Interviewer: What surface does this nanobody cover on its target, acyl carrier protein?

The target is MAVNKEDVLAQVIRSIKELSYHHIGDKLNVEDPSKLTINDDLWFDELDRIELIMELEEHYEIEIDDEKVEAAVTVGDVVNLVEKLVNELG

The starting nanobody, numbered sequentially, is QVQLVESGGGLVQPGGSLRLSCAASGFTISSYTMGWFRQDPGKEREFVAALLAKYNYPAYADSVKGRFTISRDNAKNTLYLQMNNPKPEDTAVYYCARNARGRGVRDAESWDYWGQGTQVTVSS

Here is the predicted structure of the unmutated complex.
Amino acid sequence: MAVNKEDVLAQVIRSIKELSYHHIGDKLNVEDPSKLTINDDLWFDELDRIELIMELEEHYEIEIDDEKVEAAVTVGDVVNLVEKLVNELG
Amino acid sequence: QVQLVESGGGLVQPGGSLRLSCAASGFTISSYTMGWFRQDPGKEREFVAALLAKYNYPAYADSVKGRFTISRDNAKNTLYLQMNNPKPEDTAVYYCARNARGRGVRDAESWDYWGQGTQVTVSS
């Protein structure tokens, strides 16, 4: 079954909130959170990024390559990557 | 039965080195995120290092980055912590642990099995 970008974005935001010990949700209260950078805007370090990807892999039952993970700069990059991989299984 | 047995602790000089070992039984360590914590008397356990099953990614607490290295030997089913250039503040009981879900590695509550600990003392 195909997914759309809006549903994937909502899940990515939920997953980011679950991984954060801070009030990161205030940073996510913007008009277009897909433009937020994972490192600079959300203050994710490399471990945080990997754990986000592992959460999404479990949720969508997909596998995400190292190289594609390293190329994802924004929340939107993660959304696009997940959407593409999930729809390729459908 | 899952069992983790640490060894290799002892007295070390500042600037020297020490390698801790954690022999695992009852499971295959390469299938799990594994880690090291340490504890001073009367304090909570502090994250030191983890080797995530995903990508074999090594994660370190800021206080040990560049000095400690986590690794494993799958043939021996053993996890290691190489401690280079130890400092007096690294003195603690070191625990090997297995992560329940493969993530949340900085949170001690995310770990379901623990070893008995091995004492490391860095002389001042």

Designer: A mostly helical patch, where target Leu47, Ile50 and Met54 lie among acidic side chains. The binder meets it with CDR2, around positions 52 to 59, and CDR3, around 101 to 111. All structures and outcomes here are computed, with no experimental confirmation.

Interviewer: How do Tyr57 to Ala, Arg103 to His and Arg106 to Tyr alter the interaction?

Designer: Predicted binding weakens, with no reliable pose. The candidate gives up a ring against target Glu46, Leu47 and Ile50, and arginines pairing with target Glu55, Glu58, Asp45 and Asp48.

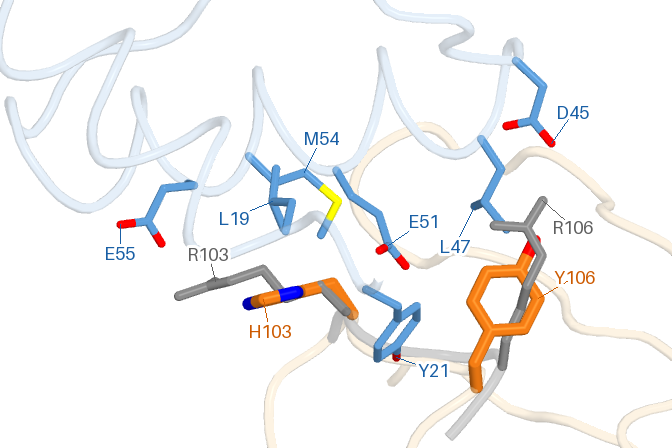
Arg106 to Tyr and Arg103 to His overlaid on the earlier pose near target Asp45 and Glu55, with old side chains gray, new ones orange and target residues blue. These views use one predicted model apiece and draw its polar contacts as dashes; the discussion ignores those that don't recur across predictions.

Interviewer: Is Gly102 to Ile, Gly104 to His and Val105 to Phe predicted to make a better binder?

Designer: No, a worse one, with uncertain placement. The backbone at 104 and 105 hydrogen-bonds to target Glu51, and the combined bulk may disturb that.

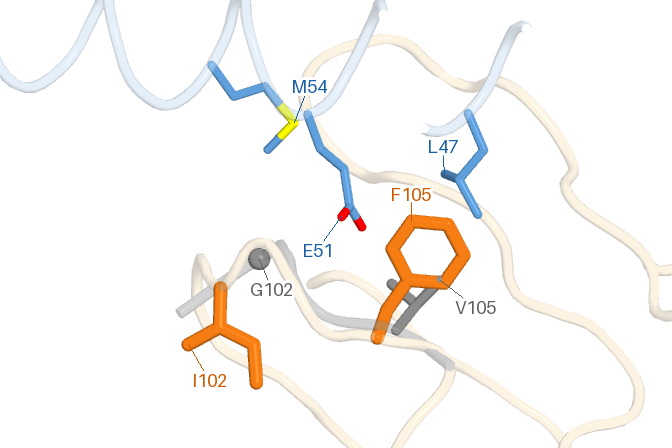
Val105 to Phe and Gly102 to Ile overlaid on the earlier pose, beside target Leu47, Glu51 and Met54.

Interviewer: Do Tyr55 to Phe, Gly104 to Ala and Val105 to Ala improve complementarity?

Designer: No, modelled binding worsens greatly, and no pose is dependable. Phenylalanine lacks the hydroxyl for bonding to target Ile64's backbone, and Ala105 offers target Leu47 less surface.

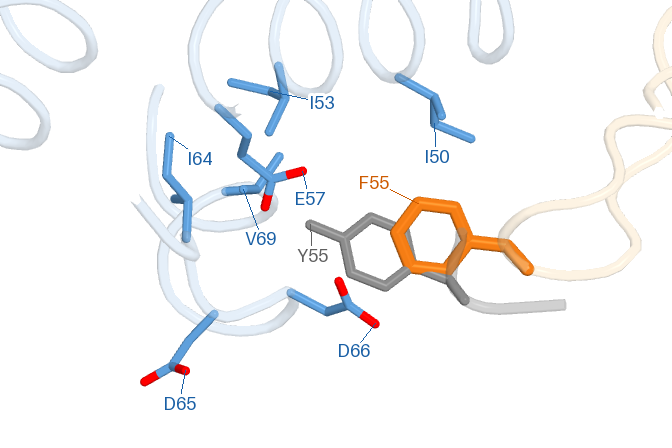
Tyr55 to Phe near target Ile50, Ile64 and Asp66.

Interviewer: Is binding enhanced by Leu52 to Tyr with Val105 to Gln?

Designer: No, it is predicted to fall sharply. Both original residues rest on target Leu47. The new placement is unclear, but larger, more polar groups may suit that leucine poorly.

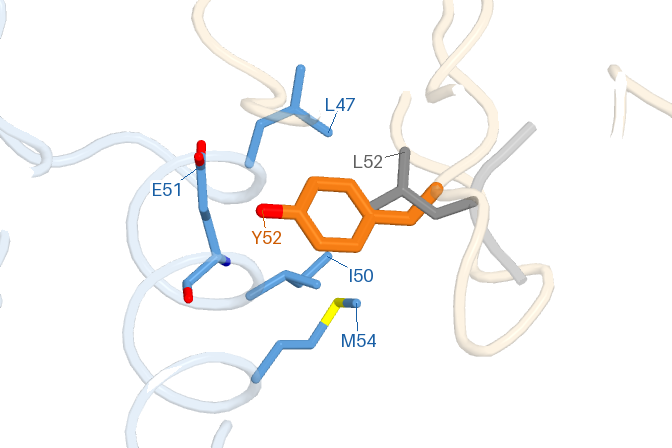
Leu52 to Tyr beside target Leu47, Ile50 and Met54.

Interviewer: Suppose we have Leu52 to Arg, Tyr57 to Val and Val105 to Thr. Is the binder poorer?

Designer: Yes, far poorer in the prediction, which finds no settled arrangement. Each replacement makes a neighbour of target Leu47 smaller or more polar, probably eroding its hydrophobic cover.

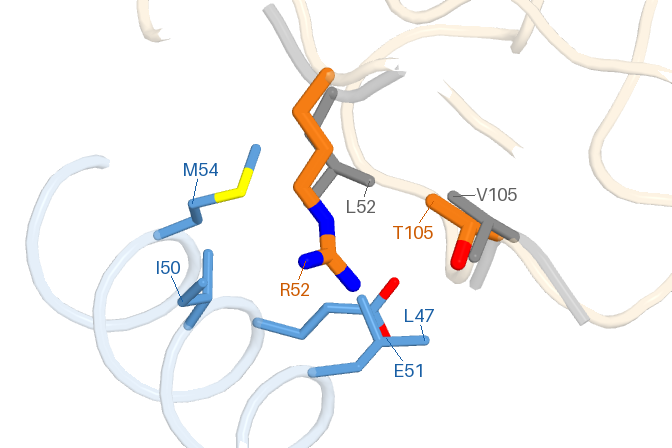
Leu52 to Arg and Val105 to Thr overlaid on the earlier pose around target Leu47.

Interviewer: What do Leu52 to Gln, Val105 to Ile and Arg106 to Tyr do?

Designer: They greatly diminish predicted binding, leaving the pose in doubt. Glutamine brings polarity toward target Leu47, and tyrosine cannot reproduce the salt bridges to target Asp45 and Asp48.

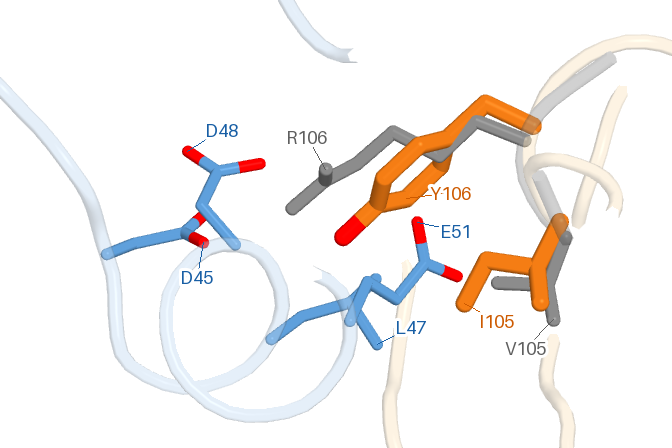
Arg106 to Tyr and Val105 to Ile overlaid on the earlier pose near target Asp45, Leu47 and Asp48.

Interviewer: Does Tyr55 to Phe, with Val105 to Ile and Arg106 to Tyr, bind better?

Designer: No, it is predicted worse, without a trustworthy pose. Hydrophobic character is kept, but losing Tyr55's hydroxyl or Arg106's charge may matter.

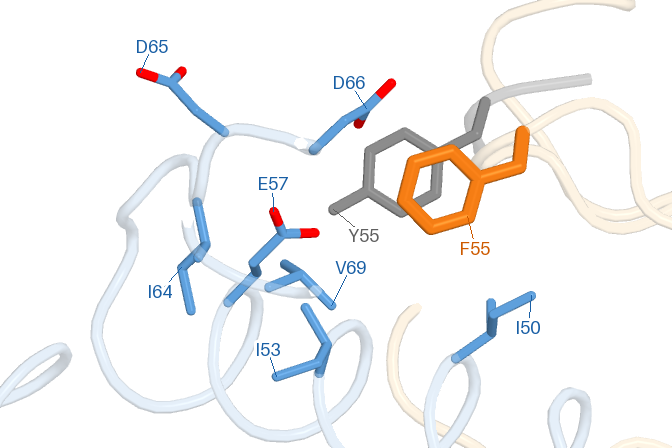
Tyr55 to Phe beside target Ile50, Ile64 and Asp66.

Interviewer: Do Ala53 to Arg, Gly104 to Arg and Trp111 to Tyr improve the fit?

Designer: Yes, predicted binding improves, and this becomes the incumbent, the design to beat. Arg104 keeps glycine's backbone bond to target Glu51, adds hydrogen bonds to the backbone of target Glu18, Leu19 and Ser20, and lies against target Tyr21. Arg53 only grazes target Met54, and position 111 stays out of steady contact. Arg104's reach plausibly helps, though it is not tested alone.

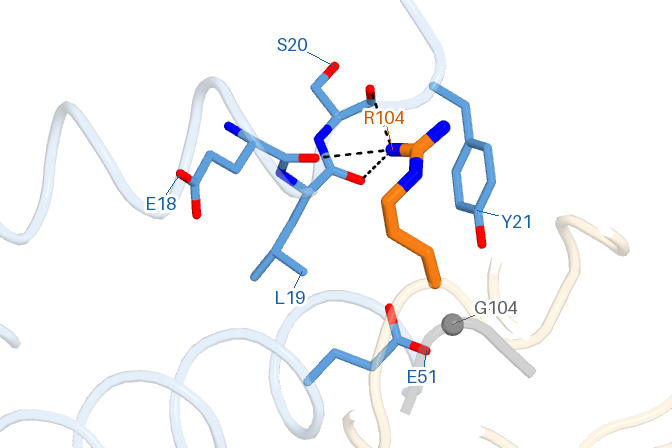
Gly104 to Arg with target Glu18, Leu19, Ser20, Tyr21 and Glu51.

Interviewer: Is binding enhanced by Leu52 to Ile, Lys54 to Ser and Val105 to Ile?

Designer: No, it is expected to drop steeply, with no clear pose. Serine forfeits the salt bridge to target Glu57, and the isoleucines alter the shapes meeting target Leu47.

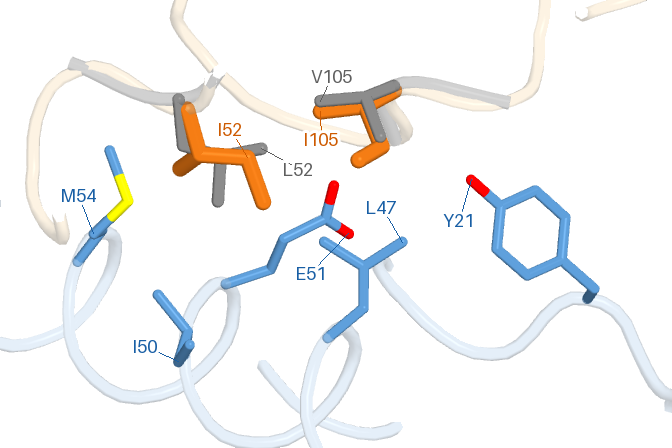
Val105 to Ile and Leu52 to Ile overlaid on the earlier pose near target Leu47 and Ile50.

Interviewer: Would Arg103 to Tyr with Glu109 to Ala make a poorer binder?

Designer: No, a better one by prediction, and the new incumbent. Position 103 loses its salt bridge to target Glu55, but the ring spreads across target Leu19, Glu51, Met54 and Glu55 and hydrogen-bonds to Glu58. That may outweigh Tyr55's lost bond to target Ile64. Position 109 makes no lasting contact, though removing negative charge could also help against an acidic target.

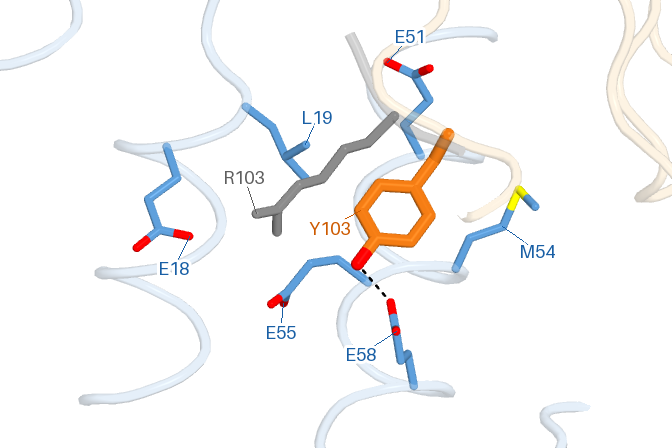
Arg103 to Tyr among target Leu19, Glu51, Met54, Glu55 and Glu58.

Interviewer: How do Tyr57 to Lys and Gly102 to Trp change things?

Designer: The predicted interaction is much weaker and its geometry unresolved. Lysine removes the ring covering target Leu47 and Ile50, while tryptophan may be awkward where glycine just brushed target Met54.

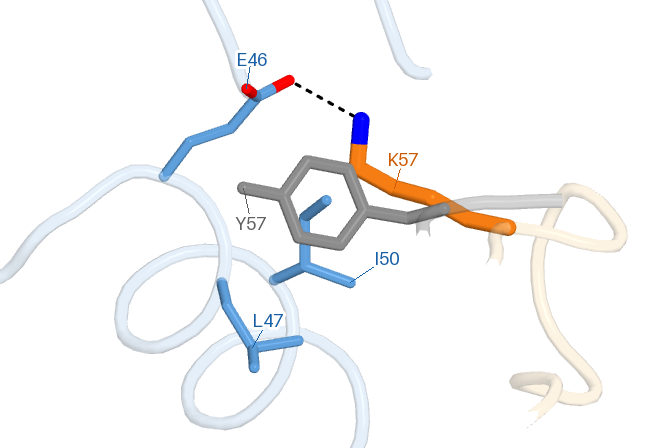
Tyr57 to Lys beside target Glu46, Leu47 and Ile50.

Interviewer: Is Thr33 to Phe, in CDR1, with Leu52 to Arg predicted better?

Designer: No, far worse, with no convincing placement. Threonine only skims target Met54, so the ring's effect is unclear. Arginine would put charge beside hydrophobic target Leu47.

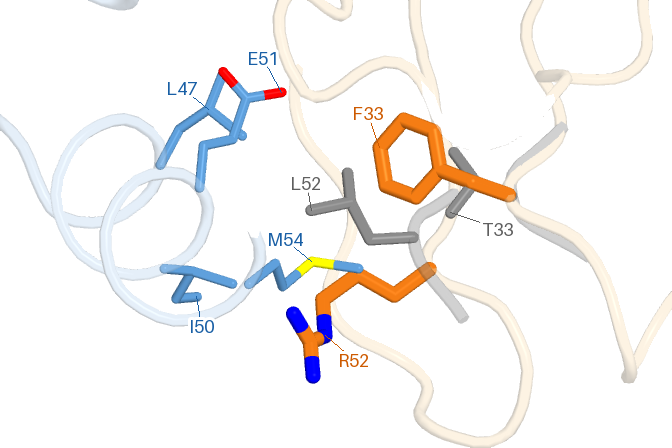
Leu52 to Arg and Thr33 to Phe overlaid on the earlier pose near target Leu47 and Met54.

Interviewer: Do Lys54 to Thr, Arg101 to Lys and Arg104 to His improve complementarity?

Designer: No, computed binding worsens greatly. Thr54 loses target Ile50 and the salt bridge to Glu57, and Lys101 lets go of target Glu58, although Arg53 now pairs with it. His104 still holds target Leu19 and Glu51, so the other replacements seem likelier causes.

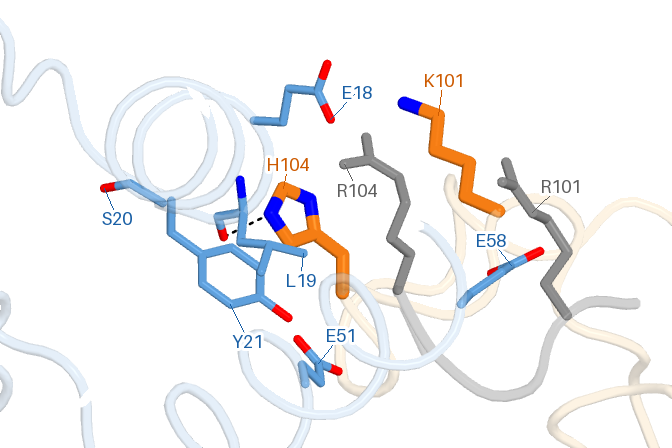
Arg104 to His and Arg101 to Lys with target Leu19, Tyr21, Glu51 and Glu58.

Interviewer: Is binding enhanced by Arg53 to Trp and Arg104 to Tyr?

Designer: No, it is predicted essentially unaltered, so the incumbent stays. Trp53 rests on target Met54 as arginine does, and Tyr104 still engages target Glu18, Leu19 and Glu51. Neither position seems to require positive charge.

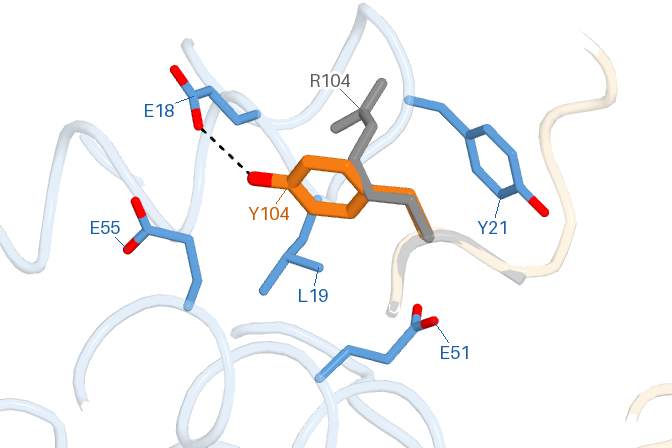
Arg104 to Tyr beside target Glu18, Leu19 and Glu51.

Interviewer: Would Tyr57 to Arg, Tyr103 to His and Val105 to Arg make it poorer?

Designer: Yes, much poorer as modelled. Arg57 pairs with target Glu46 but leaves Leu47, and His103 loses target Met54 and Glu58. Arg105 pairs with target Asp48 and Glu51, while Arg106 loses its aspartate partners. New salt bridges apparently do not repay the losses.

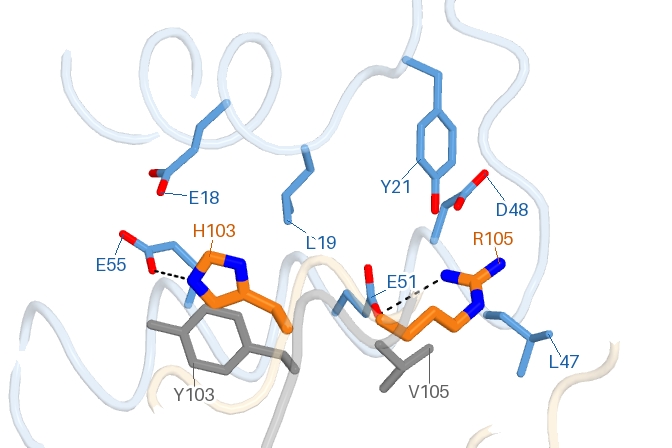
Tyr103 to His and Val105 to Arg near target Leu19, Leu47, Asp48 and Glu51.

Interviewer: What follows from Lys54 to Trp, Arg104 to Tyr and Arg106 to Phe?

Designer: A large predicted loss, and an indeterminate pose. Tyr104 is tolerated earlier, so suspicion falls on replacing the charges that meet target Glu57, Asp45 and Asp48.

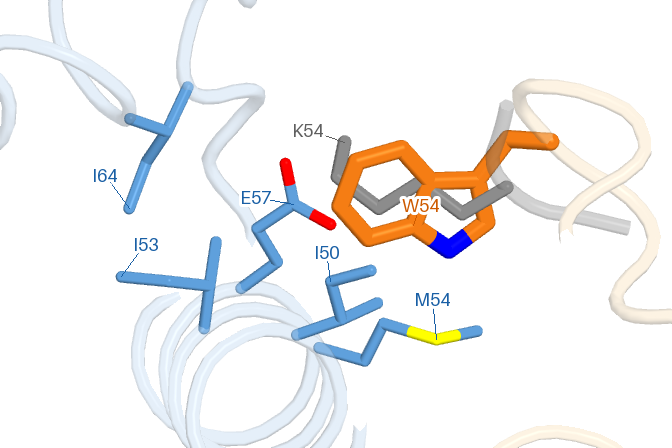
Lys54 to Trp overlaid on the earlier pose near target Ile50, Met54 and Glu57.

Interviewer: Do Thr33 to Ile, Ala59 to Ser and Tyr103 to Ser give a better binder?

Designer: No, it is predicted far worse and cannot be placed reliably. Ser59 brings a hydroxyl toward target Leu47, and Ser103 offers little of tyrosine's surface to target Leu19.

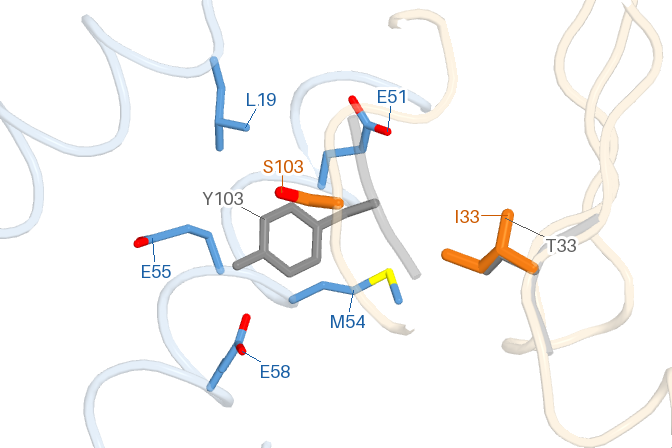
Tyr103 to Ser and Thr33 to Ile overlaid on the earlier pose near target Leu19, Met54 and Glu55.

Interviewer: Do Leu52 to Trp, Tyr57 to Trp and Tyr103 to Asp improve the fit?

Designer: No, predicted binding falls heavily, with no secure pose. The tryptophans may crowd target Leu47, and aspartate would face like charges on target Glu51, Glu55 and Glu58.

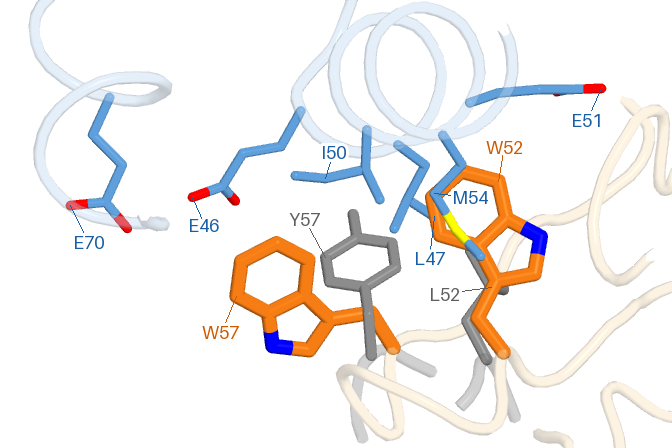
Tyr57 to Trp and Leu52 to Trp around target Glu46, Leu47 and Ile50.

Interviewer: Is binding enhanced by Gly102 to Arg, Tyr103 to Val and Arg104 to Asn?

Designer: Yes, in the prediction, and this candidate takes over. Val103 sits against target Glu18, Leu19 and Glu55, Asn104 keeps the bonds to target Glu18 and Glu51, and Arg102 only brushes Glu51. Leu52 gains target Ile50 and Met54, and Arg53 bonds to Met54's backbone, while Arg106 loses its salt bridges. Smaller CDR3 side chains may let CDR2 settle closer, but no single replacement can be credited.

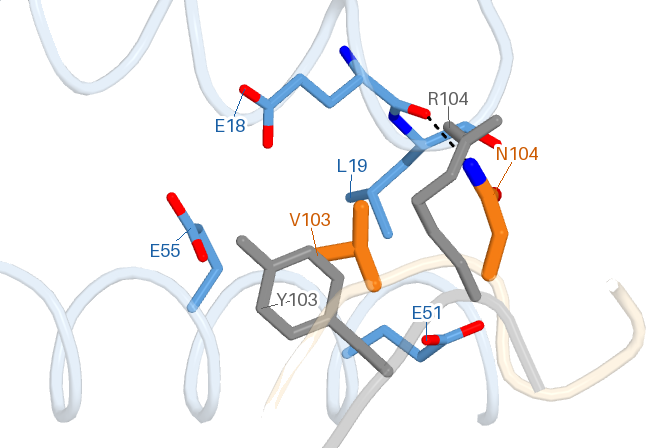
Tyr103 to Val and Arg104 to Asn near target Glu18, Leu19, Glu51 and Glu55, with the old binder overlaid on the new pose.

Interviewer: Which design is best overall?

Designer: That one, carrying Arg53, Arg102, Val103, Asn104, Ala109 and Tyr111. It is predicted to bind far better than the start, with moderate confidence in its interface.

Its sequence is QVQLVESGGGLVQPGGSLRLSCAASGFTISSYTMGWFRQDPGKEREFVAALLRKYNYPAYADSVKGRFTISRDNAKNTLYLQMNNPKPEDTAVYYCARNARRVNVRDAASYDYWGQGTQVTVSS

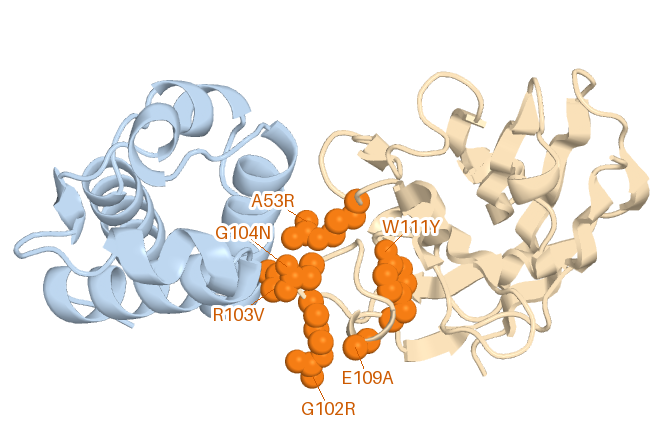
The final complex, with target pale blue, binder pale orange and side chains differing from the start as orange spheres.

Interviewer: What does this target want from a binder?

Designer: The predictions favor hydrophobic cover for target Leu47, Ile50 and Met54, supplied by binder Leu52, Tyr55, Tyr57, Ala59 and Val105. Around it, they favor Arg53, Lys54 and Arg101 facing target Glu57 and Glu58, Tyr55 bonding to target Asp66, and the backbone at 104 and 105 holding target Glu51. Position 103 does well with valine or tyrosine against target Leu19, and 104 with asparagine, arginine or tyrosine bonding to target Glu18.

They disfavor charge, polarity or extra bulk around target Leu47, replacing Lys54, and serine or aspartate at 103. Candidates with an aromatic at 106 also fare badly, although Arg106's salt bridges appear dispensable. Since replacements always come in groups, these preferences remain inferences.